Researcher: How does an antibody grip a patch where several positively charged arginines sit beside an exposed phenylalanine and nonpolar prolines? That is the problem posed by this CopC domain-containing protein from Komagataeibacter.

The target is: MLRMLGLSATLSGAVVAQACAAPALVHSDPAPGARVAAGNVAVKLTFDTVIDPFRARLLLLGPSGVPQLLPASPIDDEQQSIATSVALTPGHYVLHWRMRARTGDPVQGTLPFDVGAPAAPVAAR

The starting antibody Fv, numbered sequentially along each chain, is: VH: QVQLVQSGAEVKKPGASVKVSCKGSGYTFTYYSLHWVRQAPGQRLEWIGEIELEIKEIKYNQKFKGRVTLTVDISASTAYMELSSLRSEDTAVYYCARNEDGISLHIWGQGTLVTVSS VL: DVVMTQSPLSLPVTPGEPASISCRSSQSLLHSDGLTLFNWYLQKPGQSPQLLIYGVSYLVSGVPDRFSGSGSGTDFTLKISRVEAEDVGVYYCMQLVQTPYTFGQGTKVEIK

This is the structural model for those sequences.
Amino acid sequence: MLRMLGLSATLSGAVVAQACAAPALVHSDPAPGARVAAGNVAVKLTFDTVIDPFRARLLLLGPSGVPQLLPASPIDDEQQSIATSVALTPGHYVLHWRMRARTGDPVQGTLPFDVGAPAAPVAAR
Amino acid sequence: QVQLVQSGAEVKKPGASVKVSCKGSGYTFTYYSLHWVRQAPGQRLEWIGEIELEIKEIKYNQKFKGRVTLTVDISASTAYMELSSLRSEDTAVYYCARNEDGISLHIWGQGTLVTVSS
Amino acid sequence: DVVMTQSPLSLPVTPGEPASISCRSSQSLLHSDGLTLFNWYLQKPGQSPQLLIYGVSYLVSGVPDRFSGSGSGTDFTLKISRVEAEDVGVYYCMQLVQTPYTFGQGTKVEIK
Repeated sequence: MLRMLGLSATLSGAVVAQACAAPALVHSDPAPGARVAAGNVAVKLTFDTVIDPFRARLLLLGPSGVPQLLPASPIDDEQQSIATSVALTPGHYVLHWRMRARTGDPVQGTLPFDVGAPAAPVAAR
Repeated sequence: QVQLVQSGAEVKKPGASVKVSCKGSGYTFTYYSLHWVRQAPGQRLEWIGEIELEIKEIKYNQKFKGRVTLTVDISASTAYMELSSLRSEDTAVYYCARNEDGISLHIWGQGTLVTVSS
Repeated sequence: DVVMTQSPLSLPVTPGEPASISCRSSQSLLHSDGLTLFNWYLQKPGQSPQLLIYGVSYLVSGVPDRFSGSGSGTDFTLKISRVEAEDVGVYYCMQLVQTPYTFGQGTKVEIK
């Protein structure tokens, strides 16, 4: 596990602090650019290492232009995924996320997705 | 390095107002919320309010209803807390504090003593 | 308002001995996101508060591992396994579940 500056510390007794690797997003649902039905939209982000849910920040931008802060819930025993849900109307959305392990620098990214019309009733044939 | 540097001590009379500044450095000012907390002599810490810059929200402790105003000057990376209609019980050290990646009140300013005396 | 109640309020200690501080909230601190938003702070004499523990049990980087936090719901505990002279000061618990965010009364730890 690499933290930050585990190299060429002076030989005069400097303590080398080891940093954890920064988390990398390895999966999202919805996938980037995907289209989902309107209504309650579930979002899941999965990372390649343990993350700190207390330090997660999810900011949703949509057609209204007003940013919305979403709760980030830990959802797995391995502490590598967080989830949220939010009721959305049709439009284009971008989720800005920031995340970190318990040590090390934060990482951030975006998840663009589209929301379409609600799913048709089953009676339609 | 992340720092919050506050304005100097103030002495005020009852009924006056005070405006305490908190300058942030070493980070992107608009990414983080700022909280204000006070501590009267020998008393517990008391939360005053929070300004959340990314979503442009301000929250106040209703105890200070109508007497406290939180503002920012983004170009100067400086937050302000103004408390009006001062009373002797407002004598306290006033702190600003920043969240760090979702953990509120992690980085603290040095405090500003405000003394209200007649 | 959520009332935070600490005990004891004064805790004289002998260096090398353990110390324990309790904090009780008037309602559950489990937030709707499944996180318990509860922190411990130390205010050393003449200094600003410093965060020791967040989320009940997670030590801030650089805090010695002789400090530990535990609890759930409404009952929380800070432990110092072996008190050192540098640990003196006032310890505060804090809830961040609902506004106004509130602190406990403080527990003054001092060498006897």

Modeller: All structures and changes in binding here are computed, not measured. Each step alters the incumbent, the best design so far, and is compared with it.

Researcher: Could light-chain Y54K/S61G give a tighter hold?

Modeller: No, the predicted hold is far looser. Light-chain Tyr54 hydrogen-bonds to target Asp52 and lies against target Phe54, while light-chain Ser61 has no lasting contact. The variant has no reliable placement. Losing the ring may matter, but neither swap is isolated.

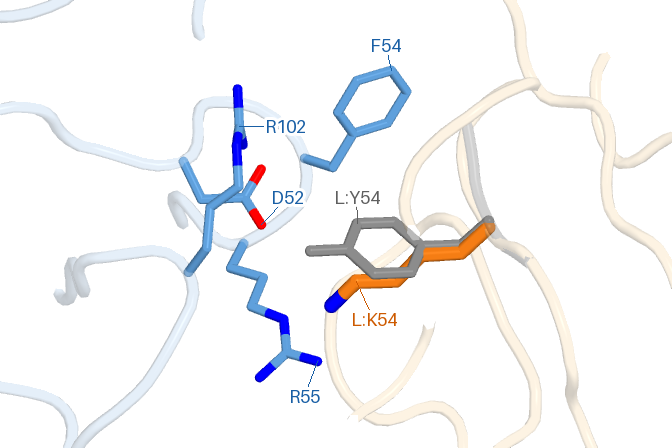
Light-chain Y54K near target Asp52, Phe54, Arg55 and Arg102, with the old side chain gray, the new orange and target residues blue. These views use one predicted model apiece and draw its polar contacts as dashes; a bond that most other predictions lack is treated as absent in the text.

Researcher: Does light-chain Y58F/S61G help or hurt?

Modeller: It hurts predicted binding badly, leaving no dependable complex. Light-chain Tyr58 rests against target Phe54 and Arg102. Phenylalanine keeps the ring, so the missing hydroxyl or glycine's added flexibility could be responsible.

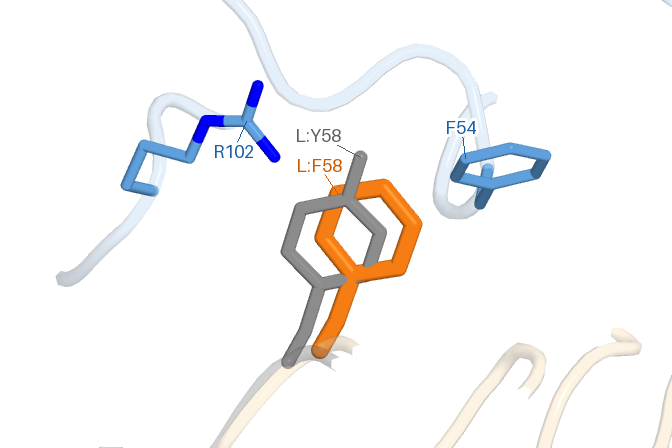
Light-chain Y58F beside target Phe54 and Arg102.

Researcher: Could heavy-chain E52W/D101E boost binding?

Modeller: No, expected binding falls sharply. Heavy-chain Glu52 and Asp101 form salt bridges with target Arg57 and Arg100, respectively. One swap removes a charge and the other lengthens an acid, but without a trustworthy structure their effects remain entangled.

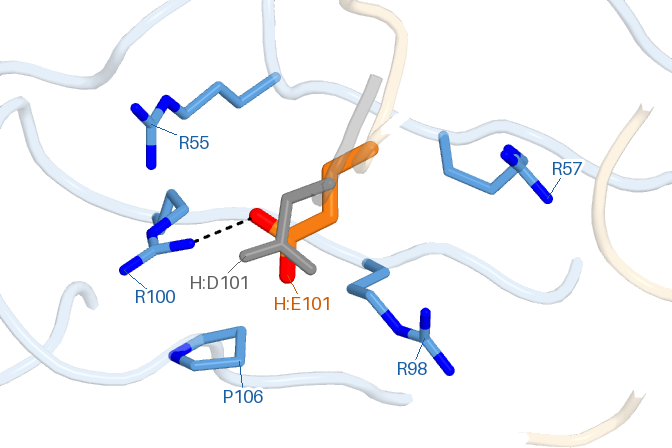
Heavy-chain D101E among target Arg55, Arg57, Arg98 and Arg100.

Researcher: Would heavy-chain I55L with light-chain L35I tighten or loosen the grip?

Modeller: Loosen it greatly, in the prediction, with no settled docking. Heavy-chain Ile55 meets target Pro67, and light-chain Leu35 nestles against target Pro53, Phe54 and Pro74. Only the branching changes, suggesting that shape matters at one or both positions.

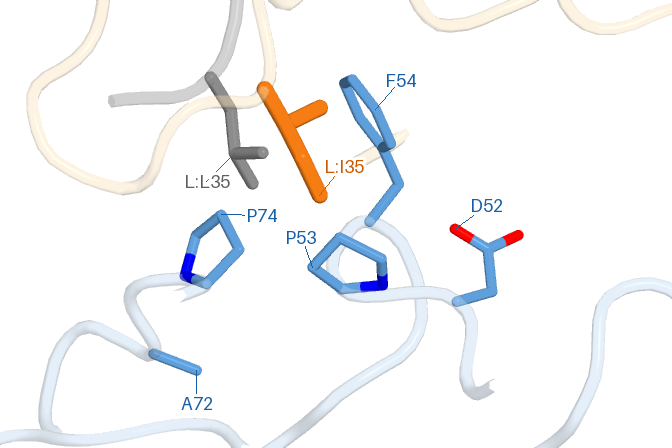
Light-chain L35I near target Pro53, Phe54 and Pro74.

Researcher: Is binding preserved, improved or reduced following heavy-chain E52Y?

Modeller: Predicted binding is much reduced, and the arrangement becomes uncertain. Tyrosine cannot replace glutamate's salt bridge to target Arg57. As with tryptophan, lost charge or added bulk could explain it.

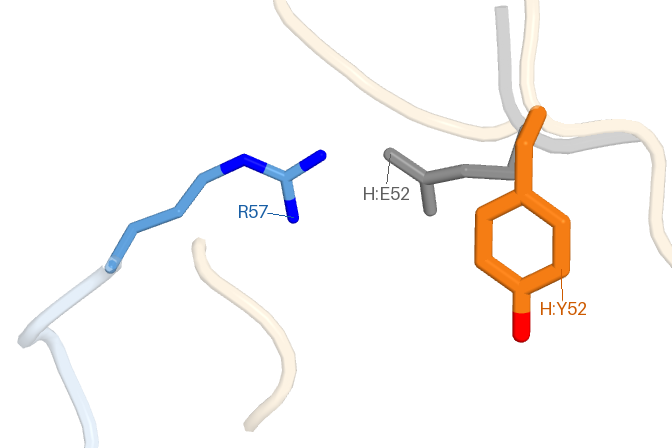
Heavy-chain E52Y beside target Arg57.

Researcher: Could light-chain D33V/Y54L make the hold firmer?

Modeller: No, the computed hold is far weaker, with no clear binding geometry. Light-chain Asp33 makes a backbone hydrogen bond with target Ser73, which valine might disturb. Leucine cannot reproduce light-chain Tyr54's hydrogen bond to target Asp52. Either swap could be costly.

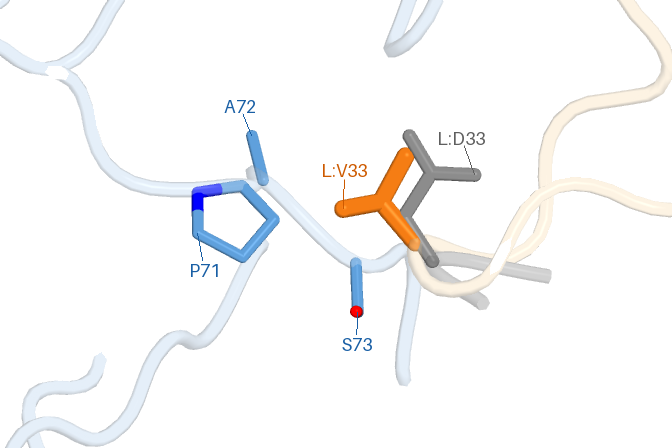
Light-chain D33V near target Pro71, Ala72 and Ser73.

Researcher: Does heavy-chain E54S help or hurt?

Modeller: It is predicted to hurt severely. Heavy-chain Glu54 pairs with target Arg57 and Arg98 and leans on target Leu59. The variant's contacts are uncertain, but short, neutral serine probably cannot span those arginines.

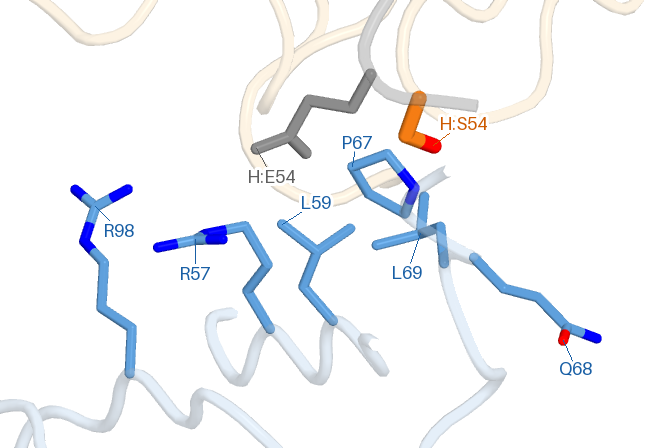
Heavy-chain E54S near target Arg57, Leu59 and Arg98.

Researcher: Could heavy-chain I55V strengthen binding?

Modeller: No, modelled binding drops steeply, and no convincing complex emerges. Valine is one carbon smaller and may cover target Pro67 less well. Alongside the leucine variant, this suggests that isoleucine's particular shape suits the spot.

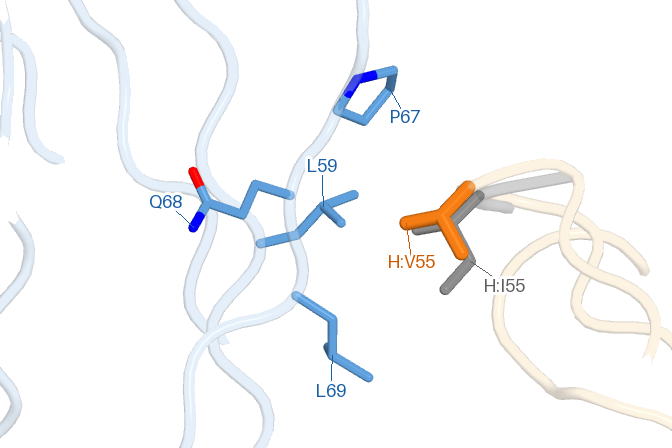
Heavy-chain I55V near target Leu59, Pro67 and Leu69.

Researcher: Would heavy-chain H106F tighten or loosen the grip?

Modeller: Tighten it greatly, by prediction, so this replaces the starting design as incumbent. Both rings only graze target Arg55, which suggests an indirect effect on the heavy-chain CDR3 loop. There, Asp101 gains a salt bridge to target Arg55, and Gly102 a backbone hydrogen bond with target Phe54. Light-chain Tyr58 trades contact with target Arg102 for Asp52, while heavy-chain Tyr31 loses its backbone bond to target Arg98.

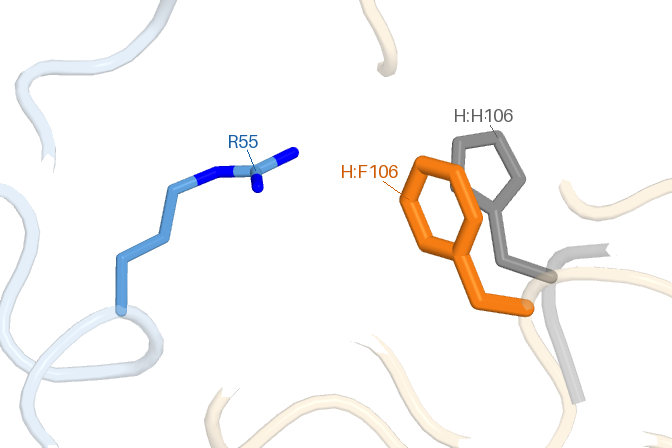
Heavy-chain H106F beside target Arg55.

Researcher: How does binding fare after heavy-chain G102S with light-chain D33N?

Modeller: Predicted binding improves, and both swaps enter the incumbent. Heavy-chain Ser102 keeps the backbone bond with target Phe54, presses against that residue and adds a hydrogen bond to target Ala56's backbone. Light-chain Asn33 keeps the bond to target Ser73, fits against it and also bonds to target Ala72's backbone, plausibly because an amide can donate a hydrogen bond where aspartate cannot.

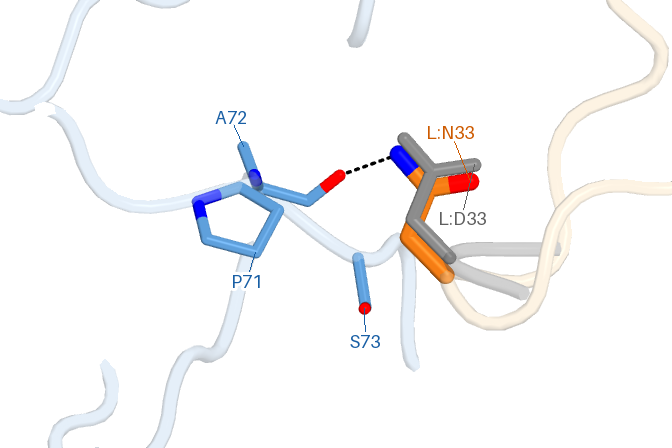
Light-chain D33N near target Pro71, Ala72 and Ser73.

Researcher: Could heavy-chain S102A with light-chain Y54W give a tighter hold?

Modeller: No, a far looser hold is expected, with the placement unresolved. Alanine lacks the hydroxyl that reaches target Ala56, and tryptophan may fit poorly against target Asp52 and Phe54. This step cannot separate them.

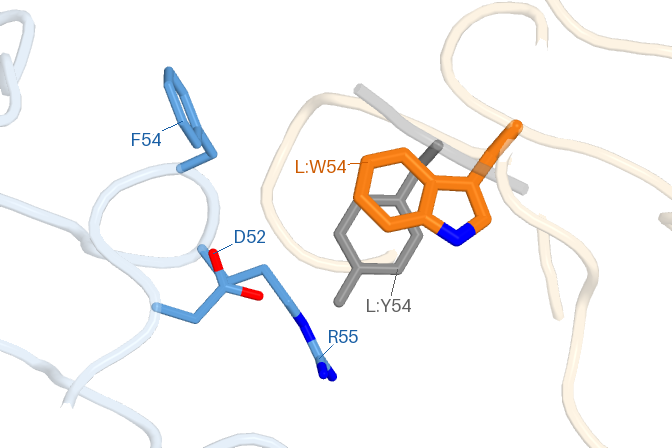
Light-chain Y54W near target Asp52, Phe54 and Arg55.

Researcher: Does heavy-chain S102G alone help or hurt?

Modeller: Neither, by prediction, so the incumbent keeps serine. Glycine retains the backbone bond with target Phe54 but loses the packing there and the bond to target Ala56. Light-chain Tyr58 also leaves target Asp52. These contacts seem dispensable, pointing to light-chain D33N for the earlier gain.

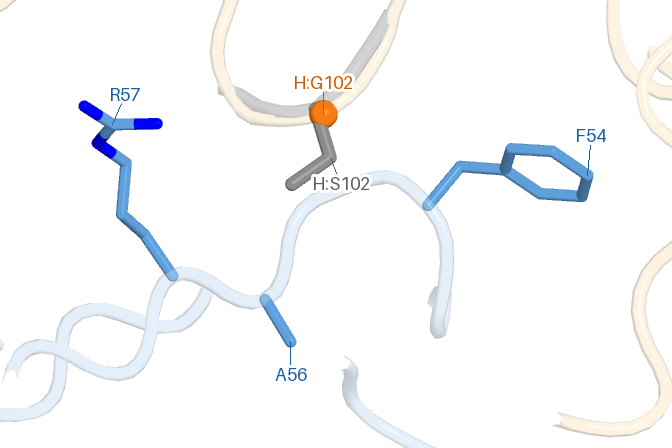
Heavy-chain S102G near target Phe54, Ala56 and Arg57.

Researcher: Could heavy-chain S102G/I103P boost binding?

Modeller: Yes, computed binding rises, making this the incumbent. Heavy-chain Ser102's hydrogen bonds and Ile103's packing against target Phe54 and Arg55 give way to glancing contacts. However, heavy-chain Glu100 gains contact with target Arg55 and a backbone bond to target Arg100. Heavy-chain Asp101 settles against target Arg57 while losing its bridge to Arg55. Since glycine alone is neutral, proline probably helps, at least beside glycine, by restraining the loop and repositioning its acids.

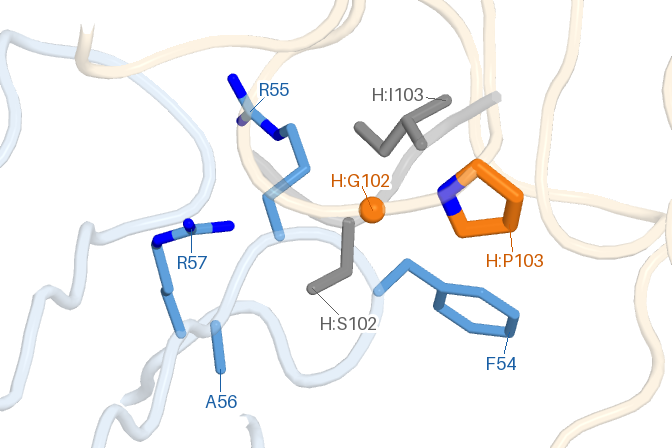
Heavy-chain S102G/I103P near target Phe54, Arg55, Ala56 and Arg57.

Researcher: Would heavy-chain Y31D with light-chain T99P tighten or loosen the grip?

Modeller: Neither, in the model, and the incumbent stands. Aspartate keeps tyrosine's contacts with target Arg98 and adds a salt bridge there, but loses a hydrogen bond to target Gln108. Heavy-chain Glu100's packing against target Arg55 also goes, so gains and losses may cancel. Neither residue at light-chain position 99 engages the target steadily.

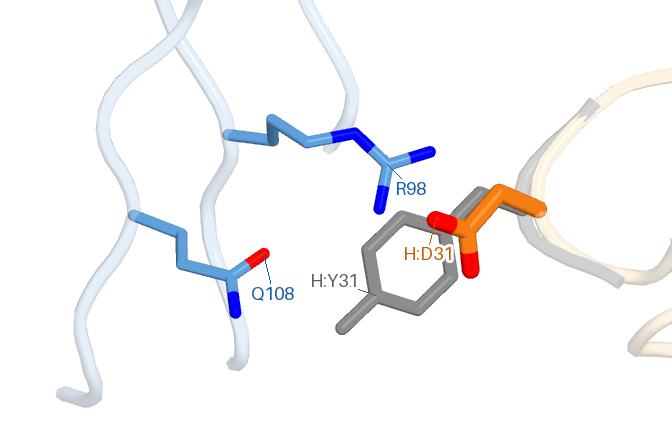
Heavy-chain Y31D beside target Arg98 and Gln108.

Researcher: Is binding preserved, improved or reduced following heavy-chain Y31E/Y32N?

Modeller: Predicted binding is preserved, and neither swap is kept. Glutamate likewise exchanges the bond to target Gln108 for a bridge to Arg98. Asparagine merely brushes target Arg98, giving up heavy-chain Tyr32's hydrogen bond to target Arg100. That arginine also loses its backbone bond with heavy-chain Glu100 and packing with Asp101, perhaps offsetting the new bridge.

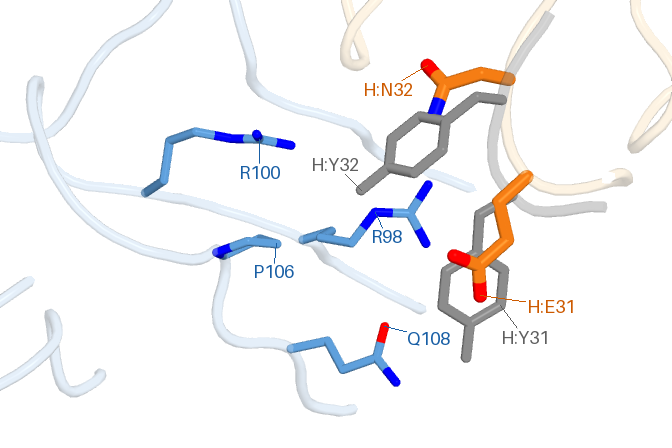
Heavy-chain Y31E/Y32N near target Arg98, Arg100 and Gln108.

Researcher: Could light-chain G55Y make the hold firmer?

Modeller: No, the modelled hold is much looser. Light-chain Gly55 just skims target Phe54, so a large ring might crowd that corner, though there is no reliable structure to confirm it.

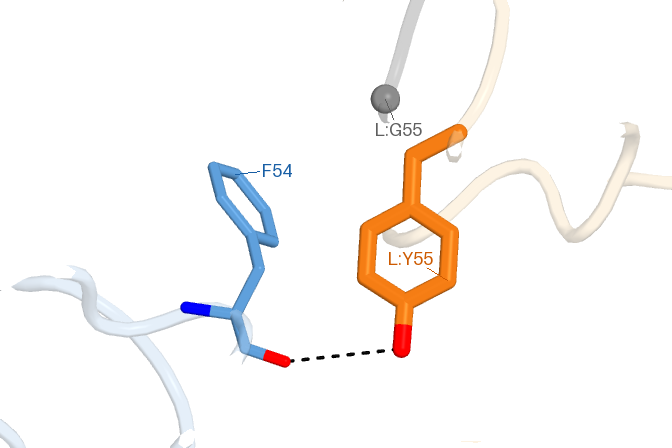
Light-chain G55Y beside target Phe54.

Researcher: Does light-chain S61D help or hurt?

Modeller: Neither, as predicted binding stays about level. Aspartate reaches target Thr103 where serine has no stable partner, but this contact apparently adds little, and the incumbent remains.

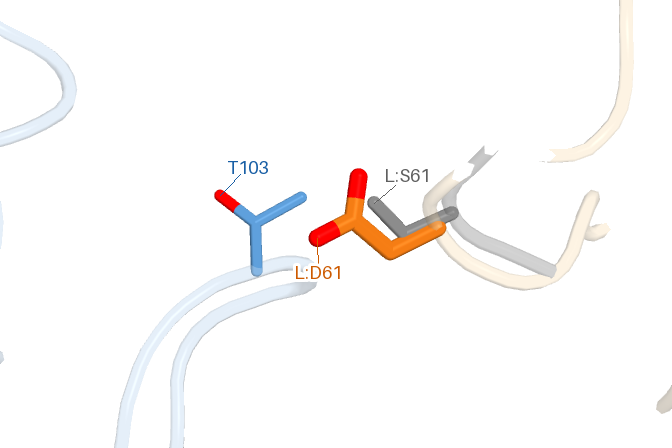
Light-chain S61D beside target Thr103.

Researcher: Which design comes out best overall?

Modeller: The one carrying heavy-chain I103P/H106F and light-chain D33N, with heavy-chain position 102 back at glycine. It is predicted to bind far better than the start, with a confidently modelled interface.

Its sequence is: VH: QVQLVQSGAEVKKPGASVKVSCKGSGYTFTYYSLHWVRQAPGQRLEWIGEIELEIKEIKYNQKFKGRVTLTVDISASTAYMELSSLRSEDTAVYYCARNEDGPSLFIWGQGTLVTVSS VL: DVVMTQSPLSLPVTPGEPASISCRSSQSLLHSNGLTLFNWYLQKPGQSPQLLIYGVSYLVSGVPDRFSGSGSGTDFTLKISRVEAEDVGVYYCMQLVQTPYTFGQGTKVEIK

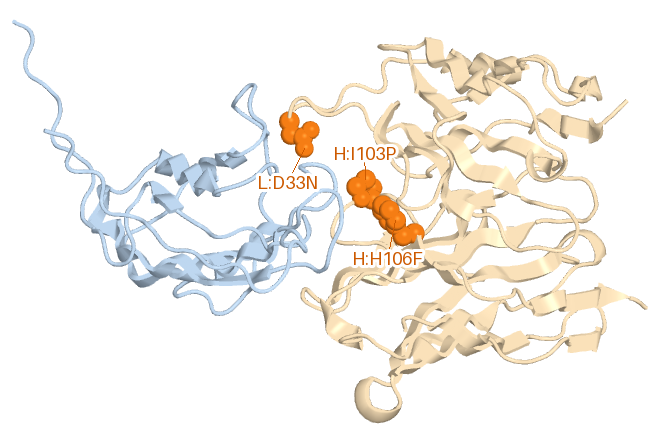
The final complex, with the target pale blue, the binder pale orange and side chains that differ from the start as orange spheres.

Researcher: What does this target want from a binder?

Modeller: The predictions favor acids facing its arginines: heavy-chain Glu52 and Glu54 at target Arg57, heavy-chain Glu100 at target Arg55, and heavy-chain Asp101 at target Arg98 and Arg100. Heavy-chain Pro103 and Phe106 appear to support the loop presenting the latter two acids. Variants adding another acid at heavy-chain position 31 bring no net gain.

They also favor closely fitted packing: heavy-chain Ile55 against target Pro67 and Leu69, and light-chain Leu35, Leu37, Tyr54 and Tyr58 around target Phe54. An amide at light-chain position 33 suits the target backbone at Ala72.

They argue against replacing heavy-chain Glu52 with an aromatic, trimming heavy-chain Glu54 or Ile55, or putting a ring at light-chain Gly55. Changing light-chain Leu35, Tyr54 or Tyr58 also looks risky, though that evidence comes only from paired swaps.